# Reviewing nanobody swaps against an Arabidopsis Gnk2-homologous domain

The target is the Gnk2-homologous domain of putative cysteine-rich receptor-like protein kinase 31 from Arabidopsis thaliana.

Target sequence: LEPTHAVYNTMRFQGNLTAYTRTWDAFMNFMFTRVGQTRYLADISPRINQEPLSPDLIYALMQCIPGISSEDCETCLGKCVDDYQSCCNGFIGGVVNKPVCYFRWDGYKY

Starting nanobody, numbered sequentially along the chain: QVQLVESGGGLVQAGGSLRLSCAASGRTDSNYLMAWFRQAPGKEREFVAAVDWDGITDYADSVKGRFTISRDNAKNTVFLQMNSLKPEDTAVYYCAAKEVSRGGSRRPRKFYWGQGTQVTVSS

A model of the two together, with the target as the first chain:
């Protein structure tokens, strides 16, 4: 049982939810490629939509504390993403903070 | 298992271009995202670029507009076209393959690395 502090933006994505979910999955795979080997920061500005309705953007940050293994970092961040998806899939932002990692996303650059 | 072999590194003057190749043995199918990382002496390894099976790309800010990643799925090969090279691009460049997650709980996935190829950009 890990301590978790999470805050979510309750505004939901207003467009094609299927396209949003597909974009989210691809975006998370890119994020986890970055963070597994650069544990301090992963920050991407992916395209969200598969239609010419840009600019629906997700900006995300993933961080792990220095000194943990890539596997432990990915495990912690994976739990952050799972927490969001089990509770709040479709919300356009949030912060999930755990003892060794931090996950944040928003619909604006930060 | 996946084995990755890089080629195309070398010495080039600033402003020049190089094209790196990474040949994969074994199968790098739709379950793999392909990437390039680099590591300069005395620095931590850093992300350069990644491409998924469908050709969607991701670039580090430091290389956007200058580098292009691509993959030839039929030949199991990934490329990094490096243009407008700068001395700060000097590093060993590593090809990497990362298994993707598709639904369900996100758990650590395998990461495979090549041995690296040296790129040196002289001023």
């Amino acid at each position: 049982l890990e301590p978790t502090h999470a805050v979510y933006n309750t505004m939901r994505f207003q467009g094609n939810l299927t396209a949003y979910t597909r974009t989210w999955d691809a975006f998370m795979n890119f994020m986890f490629t970055r963070v597994g080997q650069t544990r301090y920061l992963a920050d991407i500005s992916p395209r969200i939509n598969q239609e010419p309705l840009s600019p629906d953007l997700i900006y995300a940050l993933m961080q792990c504390i220095p000194g943990i293994s890539s596997e432990d970092c990915e495990t912690c961040l994976g739990k952050c993403v799972d927490d969001y998806q089990s509770c709040c899939n479709g919300f356009i932002g949030g912060v999930v903070n755990k003892p060794v990692c931090y996950f944040r996303w928003d619909g604006y650059k930060y | 298992q996946v084995q990755l072999v890089e080629s195309g590194g070398g010495l080039v003057q600033a402003g020049g271009s190089l094209r790196l190749s990474c040949a994969a043995s074994g199968r790098t199918d739709s379950n793999y995202l392909m990437a390039w990382f680099r590591q300069a002496p005395g620095k931590e390894r850093e992300f350069v670029a990644a491409v998924d099976w469908d050709g969607i790309t991701d670039y580090a800010d430091s290389v956007k507009g200058r580098f292009t990643i691509s993959r030839d799925n039929a030949k199991n090969t990934v490329f990094l076209q490096m243009n407008s090279l700068k001395p700060e691009d000097t590093a060993v460049y590593y090809c990497a393959a990362k298994e993707v997650s598709r639904g369900g709980s996100r758990r650590p996935r395998k990461f495979y690395w090549g041995q690296g190829t040296q790129v040196t950009v002289s001023s």

All structures and binding outcomes here are computer predictions, not measurements.

## Y59F

Y59, in the binder's CDR2, only grazes the target's R34, and Y59F removes its hydroxyl. Against the starting design, which is the first template, the swap likely loses on binding by a wide margin. The model can no longer place the binder reliably. So faint a contact does not explain this, though the hydroxyl may help support the nanobody's own structure.

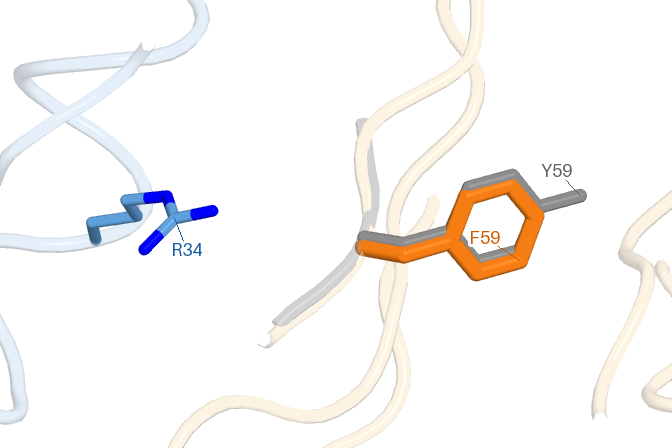
Y59F laid onto the template's pose near target R34, with the old side chain in gray, the new one in orange and target residues in blue. In every panel, a dashed line is a polar contact in that particular model; a bond that most other predictions lack is treated as absent in the text.

## D58I

The binder's D58, also in CDR2, rests against target F30 and forms a salt bridge with target R34. The model says D58I weakens the interface, so the template stays.

I58 keeps the F30 contact but has no charge to pair with R34. Elsewhere, binder K98 gains target T33 and binder R106 loses target G78. A bulky, branched side chain may fit poorly here, and this variant cannot separate that cost from any cost of losing the bridge.

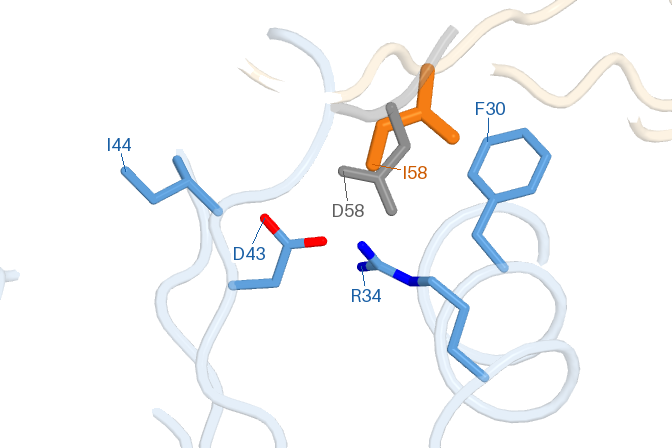
D58I beside target F30, R34, D43 and I44.

## F111Y

F111, in the binder's CDR3, lies against target T33, and F111Y adds a hydroxyl to its ring. Predicted affinity falls sharply, and the swap is dropped. No dependable pose emerges. One possibility is that the ring occupies a snug, nonpolar space with no room or partner for a hydroxyl.

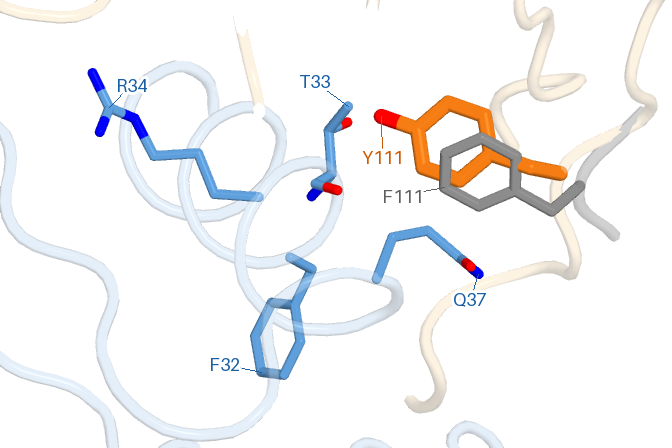
F111Y laid onto the template's pose, with target F32, T33, R34 and Q37.

## R106W

The binder's R106 reaches from CDR3 to two target helices. It forms a salt bridge with D25, hydrogen bonds with N29 and, through backbone, with D82, and lies along M28, F32, G78 and V81. In the model, the R106W variant looks like a better binder and becomes the template.

W106 gives up the salt bridge but sits against target D25, M28, N29, F32, G78 and V81. It keeps the backbone bond to D82 and adds a hydrogen bond to Q85, while binder S105 gains its own backbone bond to D82. The floor of this site is largely nonpolar, so a broad, rigid indole probably fills it better than a flexible arginine while still offering a hydrogen-bond donor at the rim.

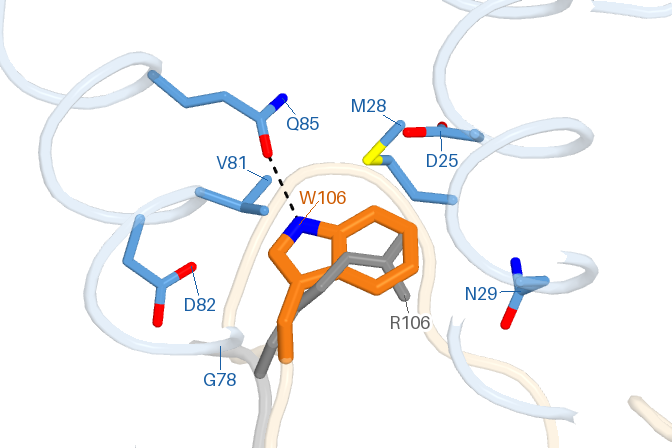
R106W among target D25, M28, N29, G78, V81, D82 and Q85.

## S105R and W106Y

This variant pairs S105R with W106Y in CDR3, where the serine makes its backbone bond to target D82 and the tryptophan fills the site between the helices. Against the template, the pair likely loses on binding, and neither swap is kept.

R105 forms a salt bridge with target D82 and a hydrogen bond with S86. Y106 contacts target F32, E74, G78 and V81 and hydrogen bonds to E74, but leaves D25, M28 and N29. Binder G104 gains backbone bonds to target W24 and D25, while more distant contacts with target Q37 and P46 disappear. The new polar links may not make up for a less well filled site, though the blame cannot be divided between the swaps.

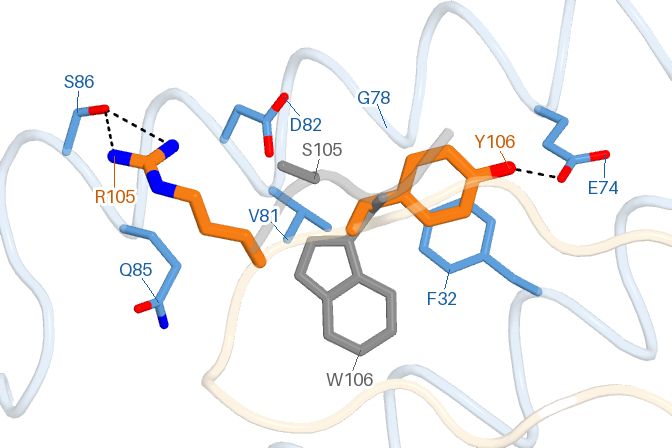
S105R and W106Y with target F32, E74, G78, V81, D82, Q85 and S86.

## V51Y and F111L

V51Y enlarges a CDR2 residue that only brushes target F30, and F111L replaces the CDR3 ring that meets target T33. The model says the pair greatly weakens the interface, so the template stands.

The complex has no trustworthy arrangement to inspect. Tyrosine could crowd the nanobody's interior, or leucine could leave a gap beside T33, and either might be enough.

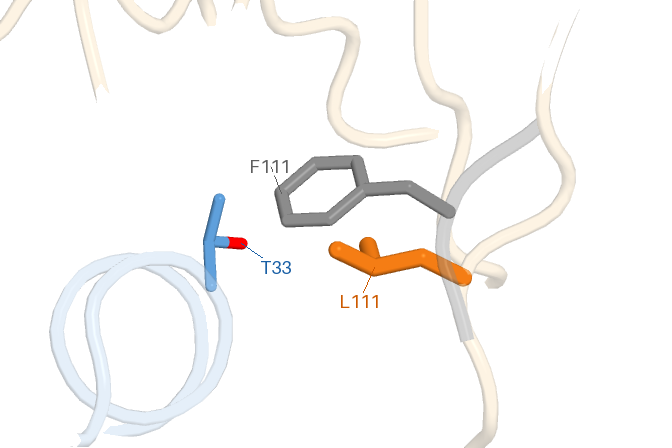
F111L next to target T33.

## R102I

The binder's R102, in CDR3, makes only glancing contact with target D25. With R102I, predicted affinity worsens, and the arginine stays.

I102 is just as peripheral, but binder S105 loses its backbone bond to target D82. Arginine may help through longer-range attraction to the acidic surface, or by favoring a loop shape that positions its neighbors.

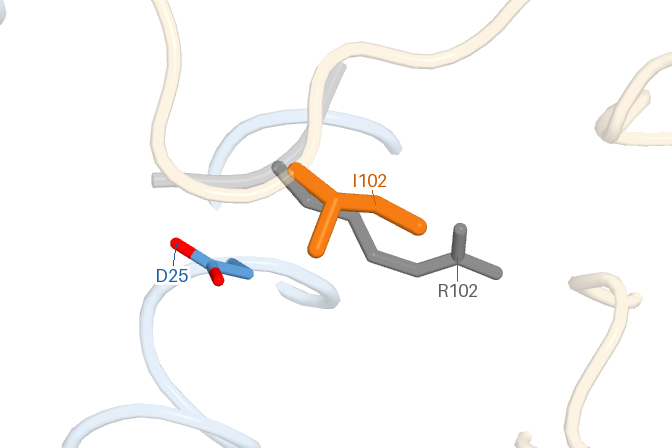
R102I near target D25.

## P108Q

The binder's P108, in CDR3, nestles against E71, E74 and T75 on a target helix. The P108Q variant looks like a worse binder in the model and is set aside.

Q108 retains only E74, although binder F37 picks up target Q37. Proline's compact ring probably both fits this surface and restrains the loop, which a flexible glutamine cannot do.

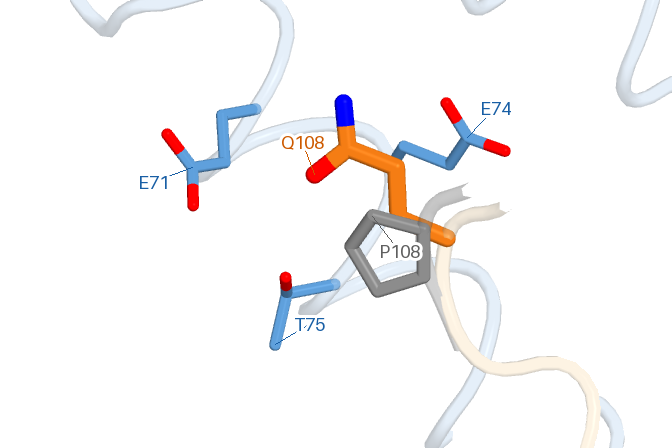
P108Q beside target E71, E74 and T75.

## W106Y

Here W106Y comes alone, replacing the indole that spans the site from target M28 and F32 to G78 and V81. Against the template, it likely loses on binding, so tryptophan remains.

Y106 touches target M28 and F32 and hydrogen bonds to D25, but no longer reaches G78 or V81. Binder G104 gains a backbone bond to target Q85, while S105 loses target D82, P108 loses T75 and R45 loses Q37. In both tyrosine variants the ring covers only part of the site, suggesting that it is too small to engage both helices fully.

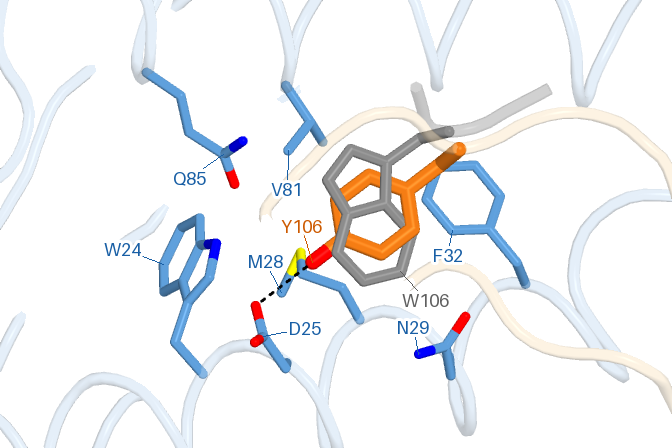
W106Y with target W24, D25, M28, N29, F32, V81 and Q85.

## A50L

The binder's A50, in CDR2, sets its methyl group against target F30. The model says A50L weakens the interface severely, and the swap is discarded.

L50 still meets F30 and also reaches target T33, so the contacts alone do not account for the drop. The likeliest reading is crowding: alanine lets the helix come close, and leucine is too large for the space.

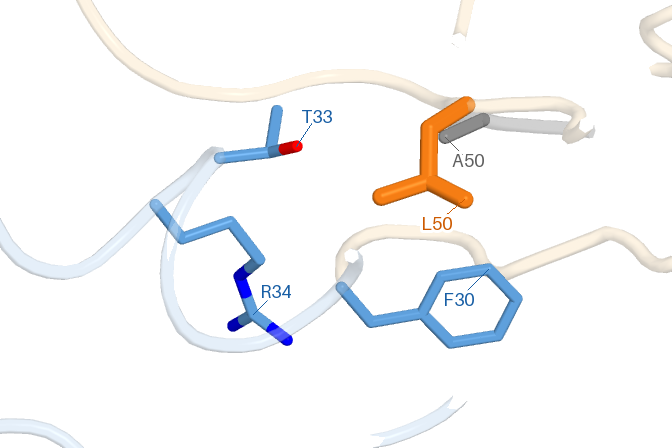
A50L against target F30, T33 and R34.

## K98E

The binder's K98, at the base of CDR3, hydrogen bonds to the backbone of target F32 and forms a salt bridge with target E74. K98E reverses its charge. Expected affinity worsens greatly, and the template is unchanged.

The model finds no convincing way to dock this variant. Glutamate cannot donate a hydrogen bond to a backbone carbonyl and would face another acid in E74, so it probably turns an attraction into a repulsion.

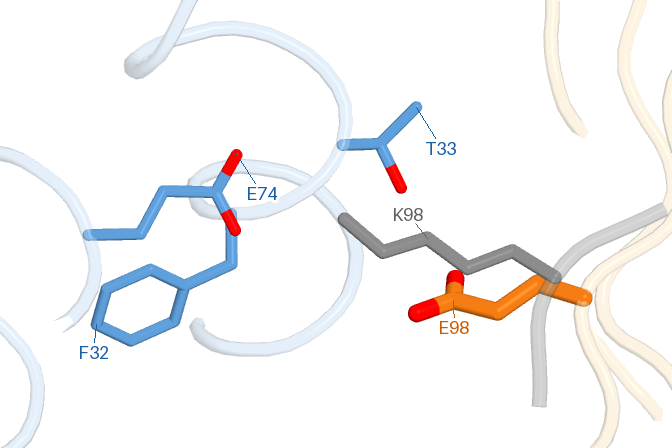
K98E laid onto the template's pose, with target F32, T33 and E74.

## P108K

P108K puts a positive charge where the binder's proline meets target E71, E74 and T75. This variant looks like a worse binder than the template in the prediction, and proline is retained.

K108 lies against E71 and E74 without forming a salt bridge and, like glutamine, loses T75. Binder L33 and F37 gain contacts with target T33 and Q37, respectively, but the backbone bonds from binder R45 and S105 disappear. Shape and rigidity seem to matter more here than a complementary charge.

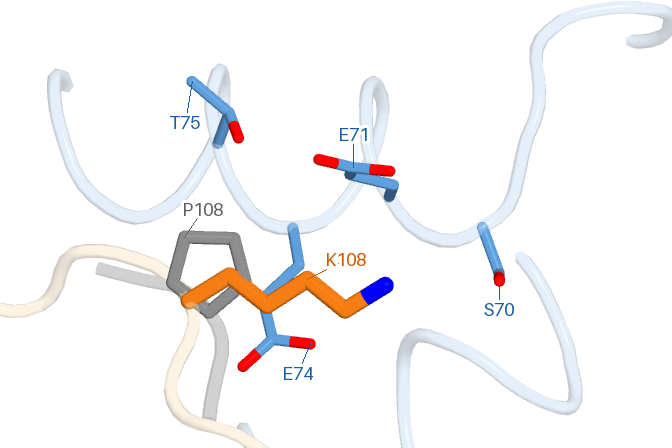
P108K near target S70, E71, E74 and T75.

## K98Y and W106Y

K98Y replaces the binder's link to target E74 and the F32 backbone, while W106Y replaces the indole between the helices. Against the template, the combination likely loses heavily on binding and is not carried forward.

Its placement on the target is too uncertain to read. W106Y alone costs less, which suggests that K98Y adds to the damage, perhaps by removing the positive charge. K98Y is not tested by itself, however.

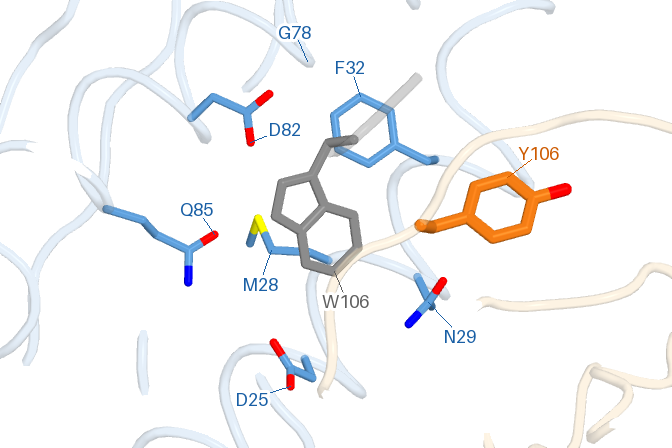
W106Y laid onto the template's pose, with target D25, M28, N29, F32, G78, D82 and Q85.

## K110L

The binder's K110, in CDR3, has no consistent contact with the target. The model says K110L weakens the interface, so lysine stays.

L110 makes no lasting contact either, leaving the result without a direct explanation. A lost attraction to nearby target acids such as E71 is possible, as is a change in loop shape.

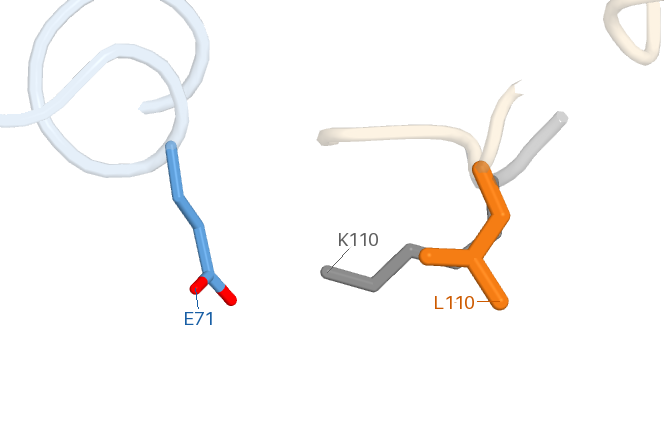
K110L near target E71.

## I56S

The binder's I56, in CDR2, leans on target F30 and on P46 in a target loop. With I56S, predicted affinity is about the same, and the template keeps isoleucine.

S56 preserves both contacts despite being smaller and polar. Isoleucine's extra bulk apparently contributes little at this position.

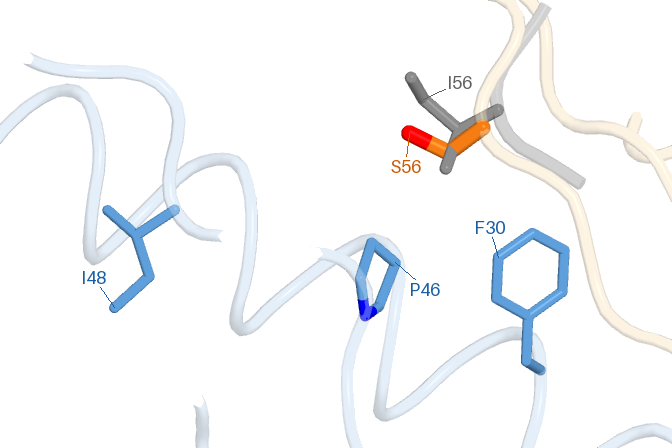
I56S with target F30, P46 and I48.

## R102L

R102L puts a leucine in place of the CDR3 arginine that skims target D25. In the model, the variant looks like a worse binder and is passed over.

L102 remains marginal to D25, and binder L33 gains target T33. As with isoleucine, binder S105 loses its backbone bond to target D82. The repeat suggests that a nonpolar residue here unsettles the neighboring stretch of loop.

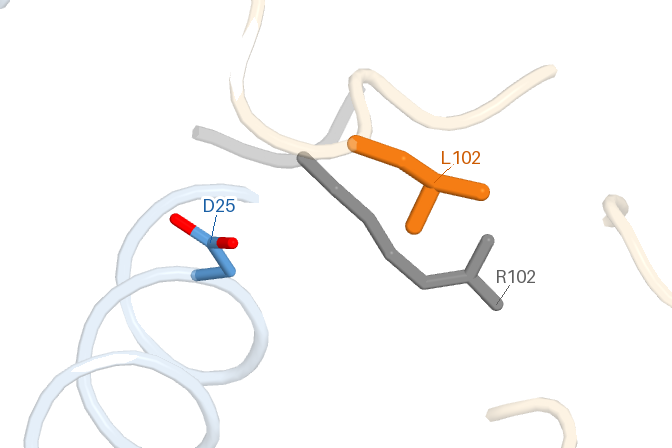
R102L near target D25.

## I56L and D58A

I56L reshapes the CDR2 side chain on target F30 and P46. D58A trims the aspartate that touches target F30 and pairs with R34, but also sits near the like-charged target D43. Against the template, the pair likely wins on binding, and both swaps enter the new template.

L56 keeps F30 and P46 and extends to target R22. A58 keeps F30, shedding both the salt bridge and the close approach to D43. Leucine's reach, relief of repulsion or both could be responsible, since neither swap is tested alone. The R34 bridge appears dispensable in this setting, which hints that the earlier D58I suffers from its bulk.

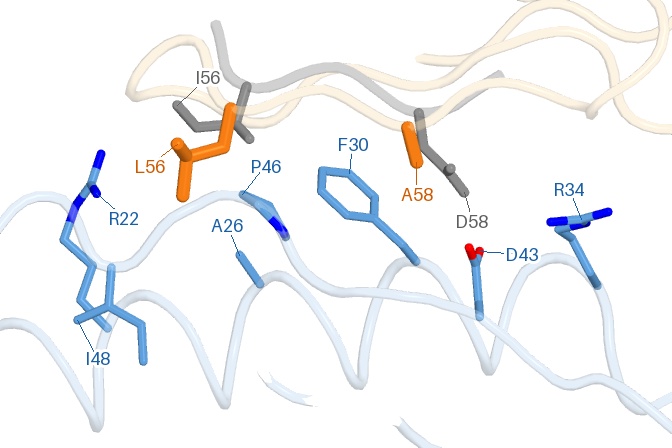
I56L and D58A with target R22, A26, F30, R34, D43, P46 and I48.

## K98R

In the current template, the binder's K98 still hydrogen bonds to the backbone of target F32, but its salt bridge with E74 is absent. The model says K98R strengthens the interface, and the swap is adopted.

R98 keeps the backbone bond, settles against target F32 and T33, and restores the bridge to E74. Its longer reach and broad guanidinium group probably let it serve both partners at once. This agrees with the poor predictions for the glutamate and tyrosine variants, which lack a positive charge here.

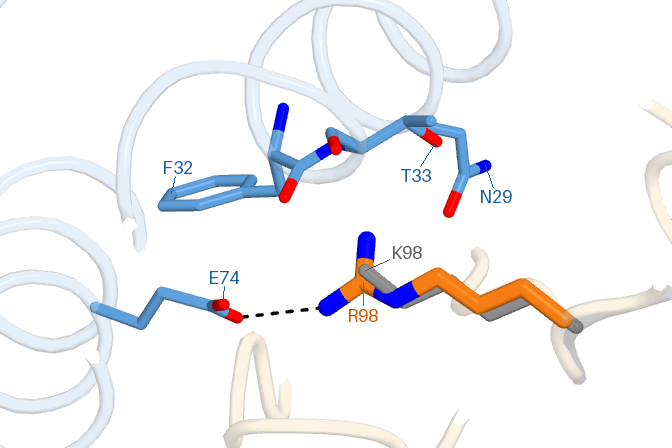
K98R with target N29, F32, T33 and E74.

## The final design

The best design carries I56L, D58A, K98R and R106W. It is predicted to bind far better than the starting nanobody, and the model is confident in its interface.

Final sequence: QVQLVESGGGLVQAGGSLRLSCAASGRTDSNYLMAWFRQAPGKEREFVAAVDWDGLTAYADSVKGRFTISRDNAKNTVFLQMNSLKPEDTAVYYCAAREVSRGGSWRPRKFYWGQGTQVTVSS

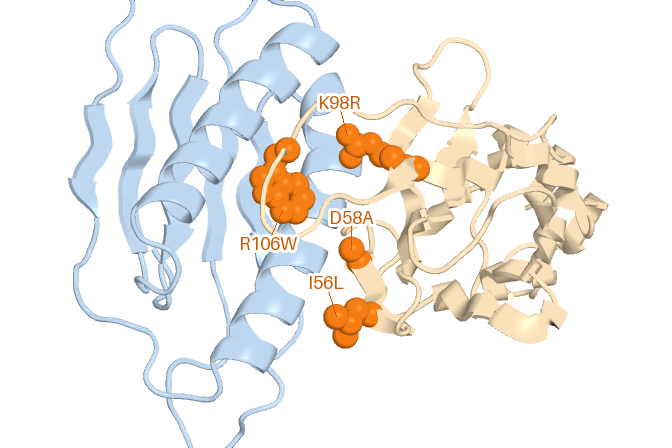
The whole final complex, with the target in pale blue, the binder in pale orange and side chains that differ from the start as orange spheres.

## What this target wants

The predictions favor a binder that covers the target helix bearing N29, F30, F32 and T33 and reaches across to the helix bearing E74, G78, V81 and D82. The site between them is best filled by a large aromatic at binder position 106, with tryptophan preferred to arginine or tyrosine. Position 98 favors a long, positive hydrogen-bond donor, best of all arginine, that can join target E74 and the F32 backbone. Position 108 favors proline against target E71, E74 and T75.

Around target F30, the model prefers a close fit without crowding: alanine at binder position 50, and leucine at 56 paired with alanine at 58. Binder L33, F37, F47 and F111 complete the nonpolar cover over target F30 and T33, though only F111 is probed. At the edges of the final model, binder D54 pairs with target R22, and binder residues 103 to 105 make backbone-mediated bonds to target D25, Q85 and D82.

The predictions argue against enlarging binder position 50, placing an acid at 98, adding a hydroxyl at 111 or removing the one at 59. They also favor keeping R102 and K110 over the nonpolar replacements tried, even though those residues make little or no direct contact with the target.